# Substitutions in a minibinder against a peptidase C39-like protein

The target was a peptidase C39-like domain-containing protein from Gammaproteobacteria.

Target sequence: MATNYRATKPIQQFDPTSCWAATLEWWARAMGNRVVITQMNLLNVYLSYWDSSNPDTNPNYGTVSRTNLIAIIQDTRWRMDCETMTGANFTCLYVNQKMKRGPLVVGYLKPGLGNHVVSVYGASNTHIACMDPDGAQFRGPLASHFQGGEVIVGIPR

Starting binder sequence: KRLIEILKDPKLAKKTIYSMYGGKKLTPEDKEILKQIFEKIMEFETPENREIYQRRLEEIMAL

Predicted complex (target, then binder):
Amino acid sequence: MATNYRATKPIQQFDPTSCWAATLEWWARAMGNRVVITQMNLLNVYLSYWDSSNPDTNPNYGTVSRTNLIAIIQDTRWRMDCETMTGANFTCLYVNQKMKRGPLVVGYLKPGLGNHVVSVYGASNTHIACMDPDGAQFRGPLASHFQGGEVIVGIPR
Amino acid sequence: KRLIEILKDPKLAKKTIYSMYGGKKLTPEDKEILKQIFEKIMEFETPENREIYQRRLEEIMAL
């Protein structure tokens, strides 16, 4: 029986810095409410993880570093494994191999934006399907969309 | 759209905050969470924007 992840309504990120929190809320809901938590609660729970390093020109107060995203994914509440890889290795085959239990949480270098977090819920031979909190939408870009830099992957157990 | 741009308009700010809670009245716990978030944001913001966050927070807490 195939799970219809598109039945879980996409979630809009609170602002440009909160993509990771919106993604985790959507992911938790798509995992059958594995964790019942909102984006706002997630921002609060992980307040100590917020990037405070350069407030003067672009306040990054809701973003998290690569290291802290990995730490959030590894928090035992999510029951996720965490892998990191070069973008070339984040392929449609990899996605299909890792989605045994449900959608992935994926941090990547988004073309034209910078570091971003989405939830990947499927792949064809060429395209990867995700819930993108930037606009609260389902997208299906080419795999190359995810491959411009290092990729962090949260994999449900 | 950045949160500061939303907060500059008090009516849009209130509507946006309520919509994040599904249109429900904010509980005391919701208000405390928002307070902690706004206070953390204000650590990073310019003095001008901190005044806007503080004013909106006071309005929210009074609801």

All structures, and all gains, losses and ties between designs, were computed rather than measured.

## Trial 1: L3Y/I33L/L34W/K40L

L3Y/I33L/L34W/K40L came out behind the starting design in the prediction. It put aromatic side chains into binder helices 1 and 3 and removed a positive charge from helix 3. Neither design had a reliable placement on the target, so contacts could not explain the loss.

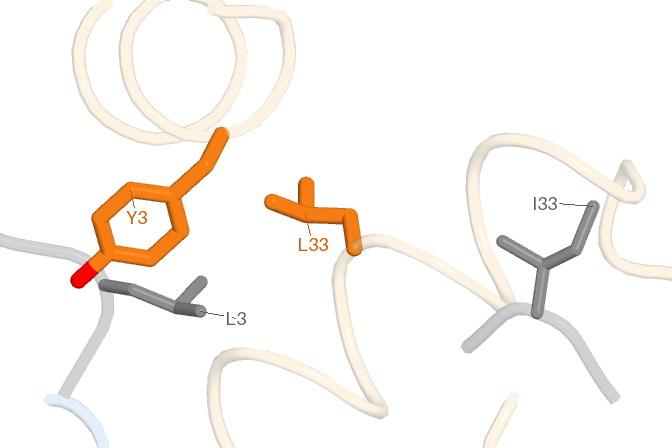
L3Y and I33L, with the old binder laid onto the new pose, old side chains gray and new ones orange; target residues, otherwise blue, are too distant to draw. Each close-up shows one of several predicted models, with close polar atoms joined by dashes; the text goes by what most predictions agree on, which may be fewer bonds.

## Trial 2: K1M/I33K/I41L/E45M

K1M/I33K/I41L/E45M was predicted to destabilize the complex, leaving the starting design as the incumbent. Methionines replaced two charged loop residues of the binder, while helix 3 gained a lysine and exchanged an isoleucine for leucine. The binding mode was uncertain both before and after.

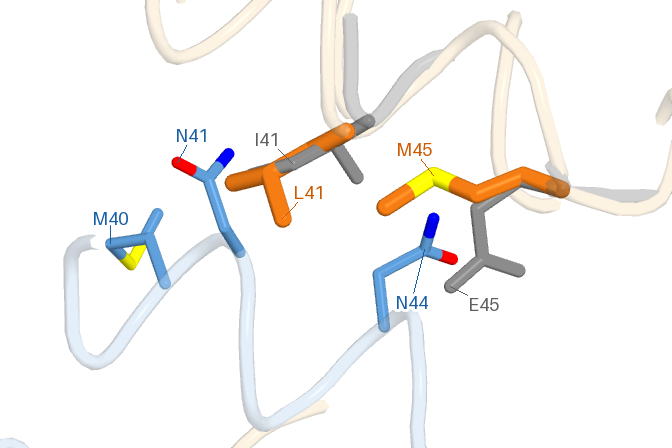
I41L and E45M beside target M40, N41 and N44, with the old binder laid onto the new pose.

## Trial 3: M20E/I33T/F44N

With M20E/I33T/F44N, the binder fell behind the incumbent in the prediction. Three hydrophobic side chains in helices 2 and 3 became polar or charged, but no dependable model of the complex emerged to show which mattered.

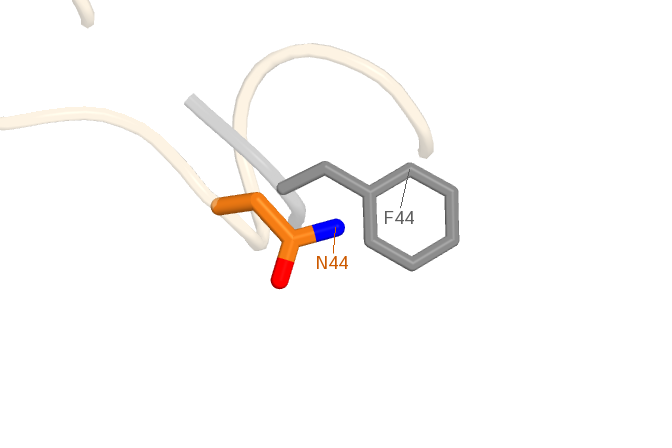
F44N, with the old binder laid onto the new pose and no target residue near enough to draw.

## Trial 4: I4A/M20E

The prediction put I4A/M20E behind the starting design, which was retained. The pair shortened a side chain in binder helix 1 and added a negative charge to helix 2. Placement on the target remained unresolved, as did the cause of the decline.

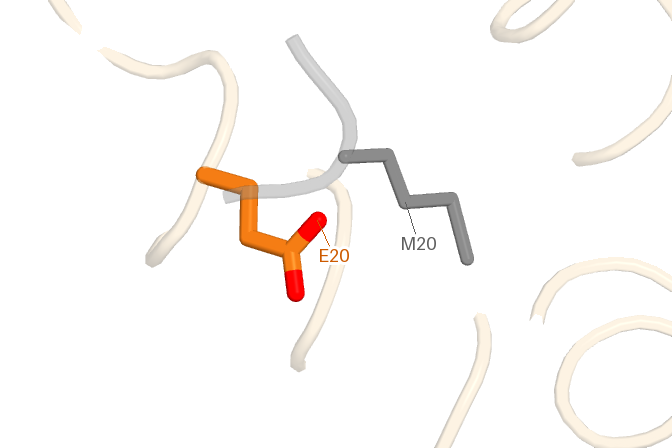
M20E, with the old binder superimposed on the new pose and no target residue within drawing range.

## Trial 5: K1M/Q36N/F44N/E45S

K1M/Q36N/F44N/E45S came out ahead in the prediction and became the incumbent. The binder now had a well-defined position on the target. In helix 3, binder N36 hydrogen-bonded to target N44, and binder N44 to the backbone of target S52. Binder M1 only grazed target D15 and P16, while binder S45 brushed target N54, P55 and D56.

Asparagine's short amide suits such polar partners, and removing binder E45 may have relieved repulsion from target D56. No single substitution could take the credit, however, and K1M and F44N had each already appeared in a losing combination.

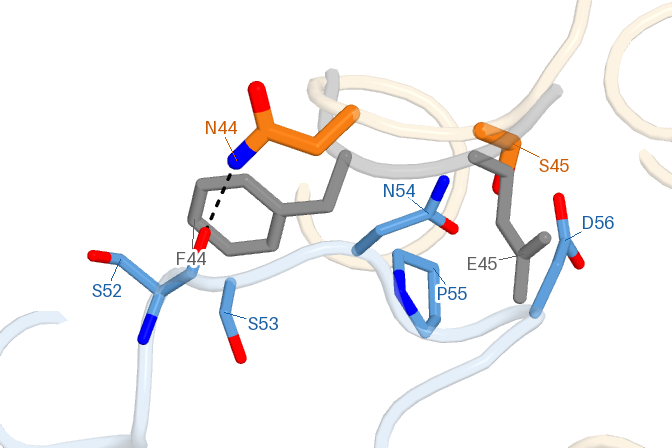
F44N and E45S beside target S52, S53, N54, P55 and D56, with the old binder laid onto the new pose.

## Trial 6: K11R/I33K/I41L

K11R/I33K/I41L was predicted to destabilize the complex and was dropped. In the incumbent, binder I33 lay against target M40 and N44, binder I41 rested on target P55, and binder K11 had no lasting partner. The variant could not be placed reliably. A charge at position 33 or altered branching at 41 may have disturbed the fit of helix 3.

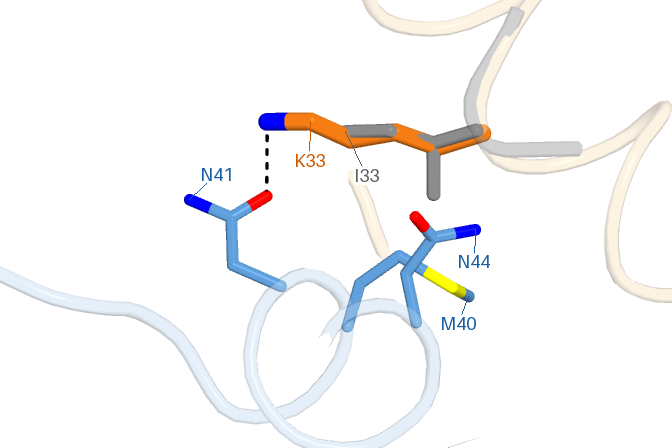
I33K with target M40, N41 and N44.

## Trial 7: M20E

On its own, M20E came out about level with the incumbent in the prediction and was not adopted. Glutamate in binder helix 2 lay against target F14 and M40 just as methionine had, and binder I33 picked up a contact with target N41. The aliphatic part of glutamate apparently supplied enough of the packing that methionine had provided.

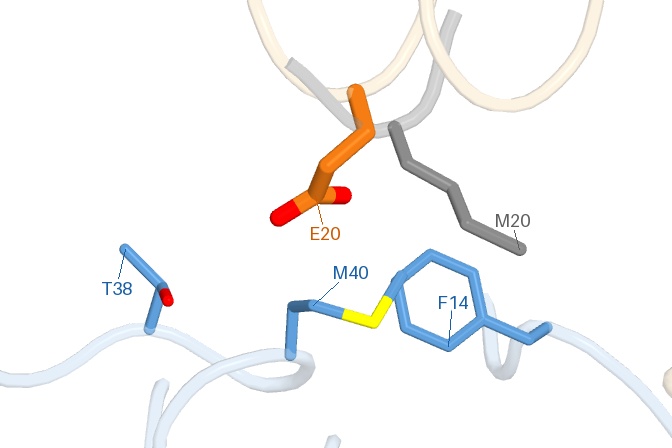
M20E with target F14, T38 and M40.

## Trial 8: R2F/M20A/I41D

R2F/M20A/I41D finished far behind the incumbent in the prediction. Binder R2 had hydrogen-bonded to the backbone of target N58 and leaned on target P59. Binder M20 had covered target F14 and M40, and binder I41 had met target P55.

The variant had no trustworthy binding mode, and any of its substitutions could have contributed. A phenyl ring cannot donate arginine's hydrogen bond, alanine has little reach, and aspartate is costly to bury against a proline ring.

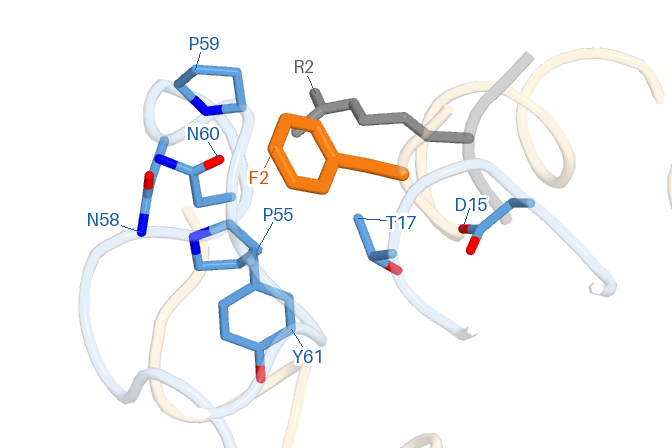
R2F near target D15, N58, P59 and Y61, with the variant laid onto the earlier design's pose.

## Trial 9: I4K/K8H/M20V/I33H

The predicted effect of I4K/K8H/M20V/I33H was destabilizing, so the incumbent stayed. Binder I4 had nestled against target P55 and Y61, while binder K8 had only skimmed target D56. Binder M20 and I33 had both touched target M40. Altering all three contacting helices left the placement uncertain. Lysine beside the proline and tyrosine rings was one plausible cost, and valine's shorter reach another.

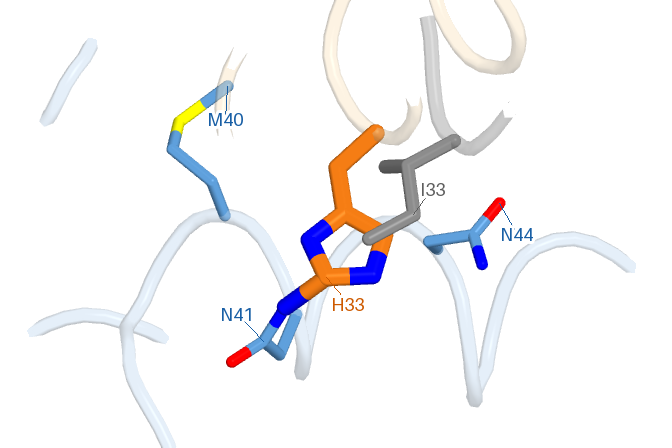
I33H with target M40, N41 and N44.

## Trial 10: M20E/M61Q/L63E

M20E/M61Q/L63E was predicted to stabilize the complex and was carried forward. Binder E20 kept methionine's packing against target F14, though not against target M40, and sat near the like charge of target E25. Binder I33 gained a contact with target N41. Binder positions 61 and 63 made no sustained contact before or after.

These contacts did not explain the gain. Since M20E alone had been neutral on the same incumbent, the more polar C-terminus probably contributed, either by itself or together with M20E.

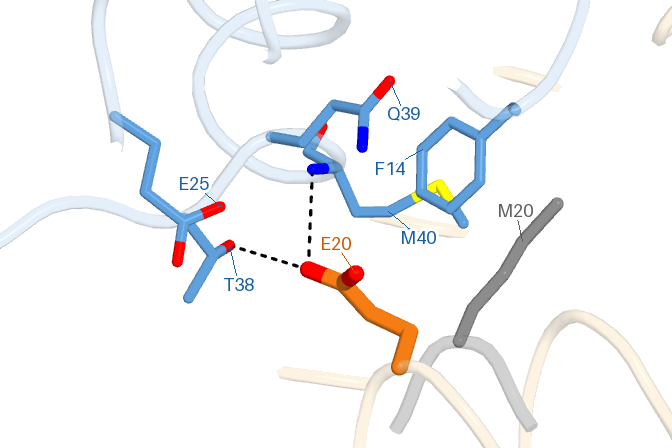
M20E with target F14, E25, T38, Q39 and M40.

## Trial 11: R2L/L34S/I37L/N49H

A large destabilization was predicted for R2L/L34S/I37L/N49H, and it was discarded. All four original binder residues had touched the target: R2 at target N58 and P59, L34 at target M40, I37 at target M40 and N44, and N49 through a hydrogen bond to target D56.

No clear binding mode survived. Lost hydrogen bonds and thinner packing around target M40 were both possible causes. Replacing binder R2 had now accompanied two large setbacks, though always alongside other substitutions.

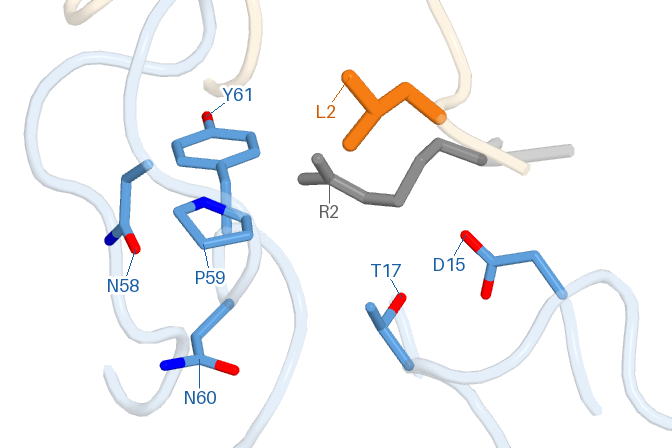
R2L near target D15, N58, P59 and Y61, with the variant superimposed on the earlier design's pose.

## Trial 12: I4A/K24R/I33T

I4A/K24R/I33T moved ahead in the prediction and took over as the incumbent. Binder A4 only brushed target P55, where isoleucine had lain against both P55 and Y61. Binder T33 still met target M40 and N44 but no longer N41, and binder position 24 still had no steady partner. Binder R2 also lost its hydrogen bond to the backbone of target N58.

The sparser contacts did not account for the improvement. Threonine keeps isoleucine's branching and adds a hydroxyl, which may have suited a partly polar site. Yet I4A and I33T had each been in losing sets on the starting design, so their value may have depended on context.

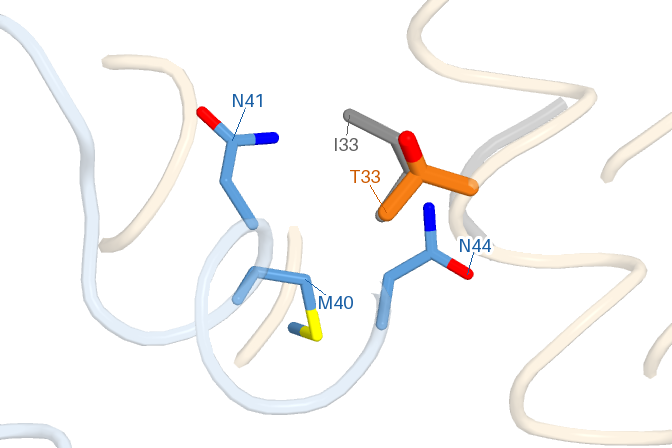
I33T with target M40, N41 and N44.

## Trial 13: L3E

The single substitution L3E left the binder far behind the incumbent in the prediction. Binder L3, in helix 1, had rested against target D15 and hydrogen-bonded to it through its own backbone. With glutamate there, the binder lost its defined placement.

Glutamate could in principle make the same backbone bond, so the likely problem was exchanging a hydrophobic side chain for a carboxylate next to the target's aspartate.

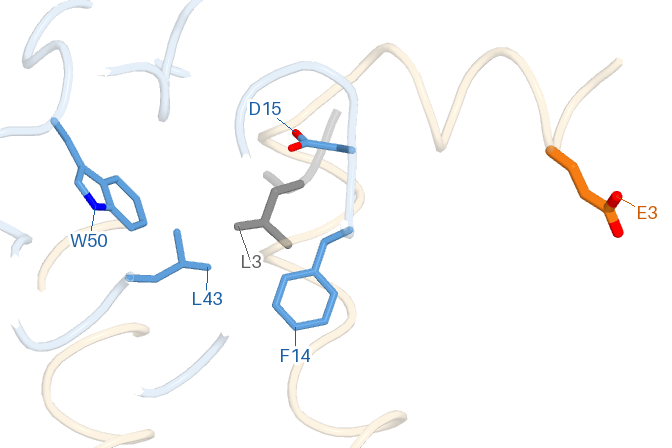
L3E near target F14, D15, L43 and W50, with the variant laid onto the earlier design's pose.

## Trial 14: S19E/L34V

S19E/L34V was predicted to stabilize the complex, and both substitutions were kept. Binder position 19 had no persistent contact as either residue, and binder V34 only just reached target M40, which leucine had pressed against.

Elsewhere, binder L3 gained packing against target F14 and W50, and binder A4 settled onto target P55. Binder E20 lost hydrogen bonds to target T38 and the target M40 backbone, and binder I37 parted from target M40. The binder may have shifted to seat helix 1 more closely, although the roles of the two substitutions were not separated.

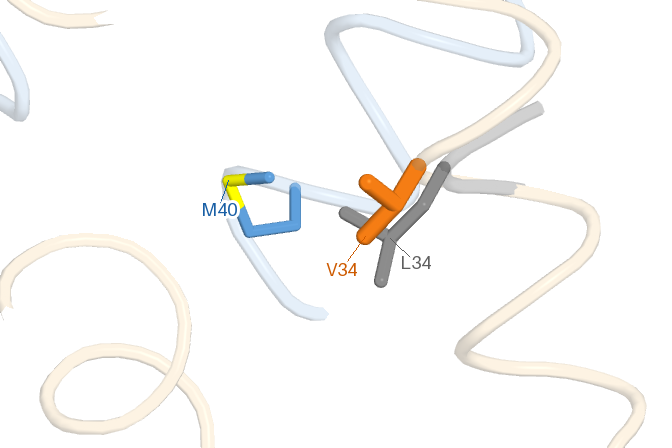
L34V with target M40.

## Trial 15: K8H/I17W/S45N

The prediction placed K8H/I17W/S45N far behind the incumbent. Target D56 had formed a salt bridge with binder K8 and a hydrogen bond with binder S45, while target F14 had touched binder I17. The variant's position was uncertain. Mostly uncharged histidine would be a poor salt-bridge partner, asparagine might not reproduce serine's geometry, and tryptophan could have crowded target F14.

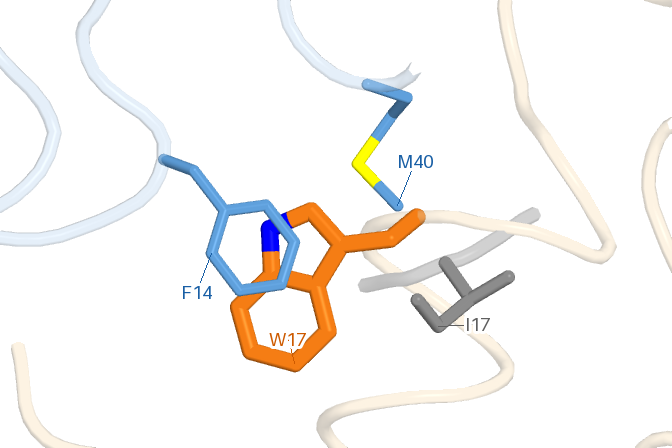
I17W near target F14 and M40, with the variant laid onto the earlier design's pose.

## Trial 16: L3Y/A4K/I6R/I41K

L3Y/A4K/I6R/I41K was predicted to destabilize the complex severely and was rejected. Binder L3 had contacted target F14, D15 and W50, and binder I6 had also met target F14. Binder A4 and I41 had shared target P55, with I41 extending to target Y61. Three long cationic side chains and a bulkier tyrosine probably suited these largely nonpolar sites poorly, though no reliable model of the variant showed how.

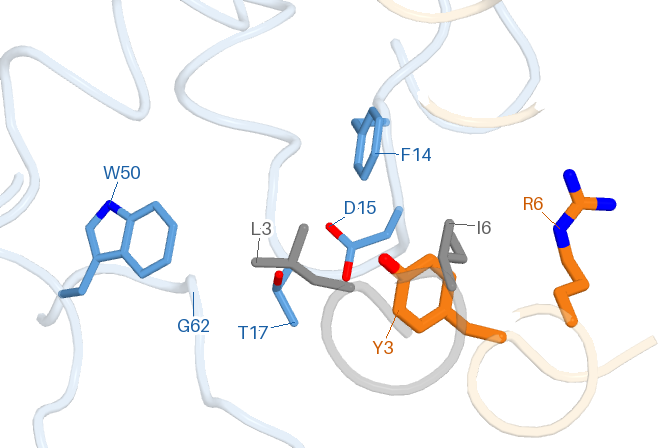
L3Y and I6R near target F14, D15, T17 and W50, with the variant superimposed on the earlier design's pose.

## Trial 17: I41V

I41V came out ahead in the prediction and became the incumbent. Valine in binder helix 3 preserved isoleucine's contacts with target P55 and Y61, and neighbouring binder K40 gained a hydrogen bond to the backbone of target L47.

Losing one carbon while staying hydrophobic and beta-branched may have let the helix sit more snugly. Leucine, aspartate and lysine all lack that branching and had appeared here only in losing sets, although none was tested alone.

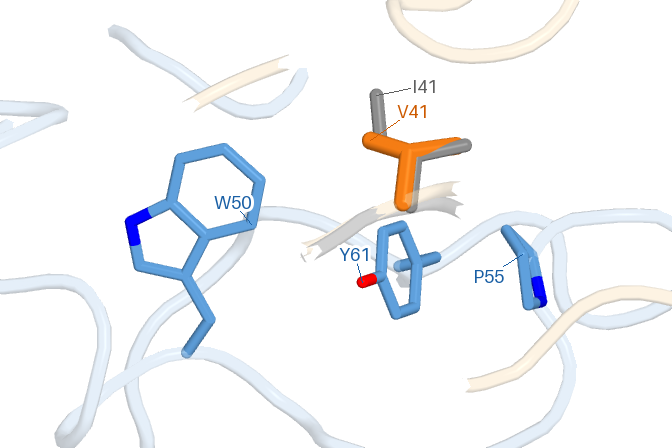
I41V with target W50, P55 and Y61.

## The resulting design

The best design overall came from trial 17 and stood far ahead of the start in the prediction, with a confidently modelled interface. It carried K1M/I4A/S19E/M20E/K24R/I33T/L34V/Q36N/I41V/F44N/E45S/M61Q/L63E.

Final binder sequence: MRLAEILKDPKLAKKTIYEEYGGRKLTPEDKETVKNIFEKVMENSTPENREIYQRRLEEIQAE

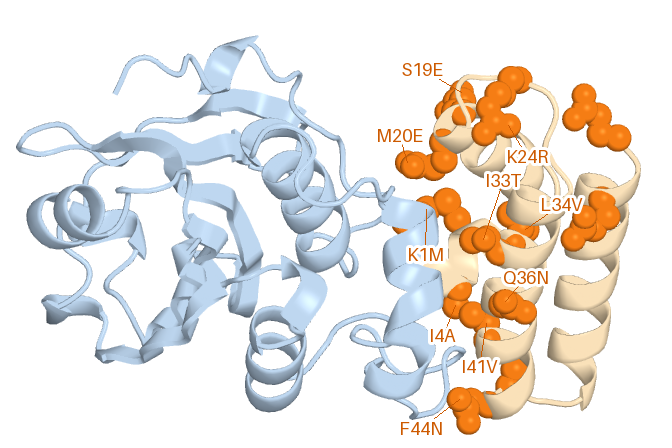
The whole final complex, with the target pale blue, the binder pale orange and side chains that differ from the start as orange spheres.

## What the predictions favored against this target

The predictions favored mostly nonpolar cover for target F14, supplied by binder L3, I6, L7, T16 and I17 along with E20. Leucine at binder position 3, which also reached target D15 and W50, had direct support, since glutamate there caused a large loss by itself. Against target P55 and Y61, valine at binder position 41 was the only improvement isolated by a single substitution.

Along the target helix, a mix of packing and polar side chains was favored. Binder E20, Y21 and T33 met target M40, binder I37 met target L43, and binder K40 lay across target L47 and W50. Hydrogen bonds joined binder E20 to target Q39 and binder N36 to target N44, although methionine had served about as well at position 20.

The target loop from S52 to D56 was best matched by hydrogen-bond donors and a positive charge. Binder N44 engaged the backbone of target S52, while target D56 took a salt bridge from binder K8 and hydrogen bonds from binder S45, N49 and Y53.

The clearest thing to avoid was glutamate at binder position 3. The predictions also disfavored sets that put charges at binder positions 4, 6, 33 or 41, placed tryptophan at 17, or replaced binder R2, K8 or N49. Those cautions were less certain, because each rested on several substitutions made together.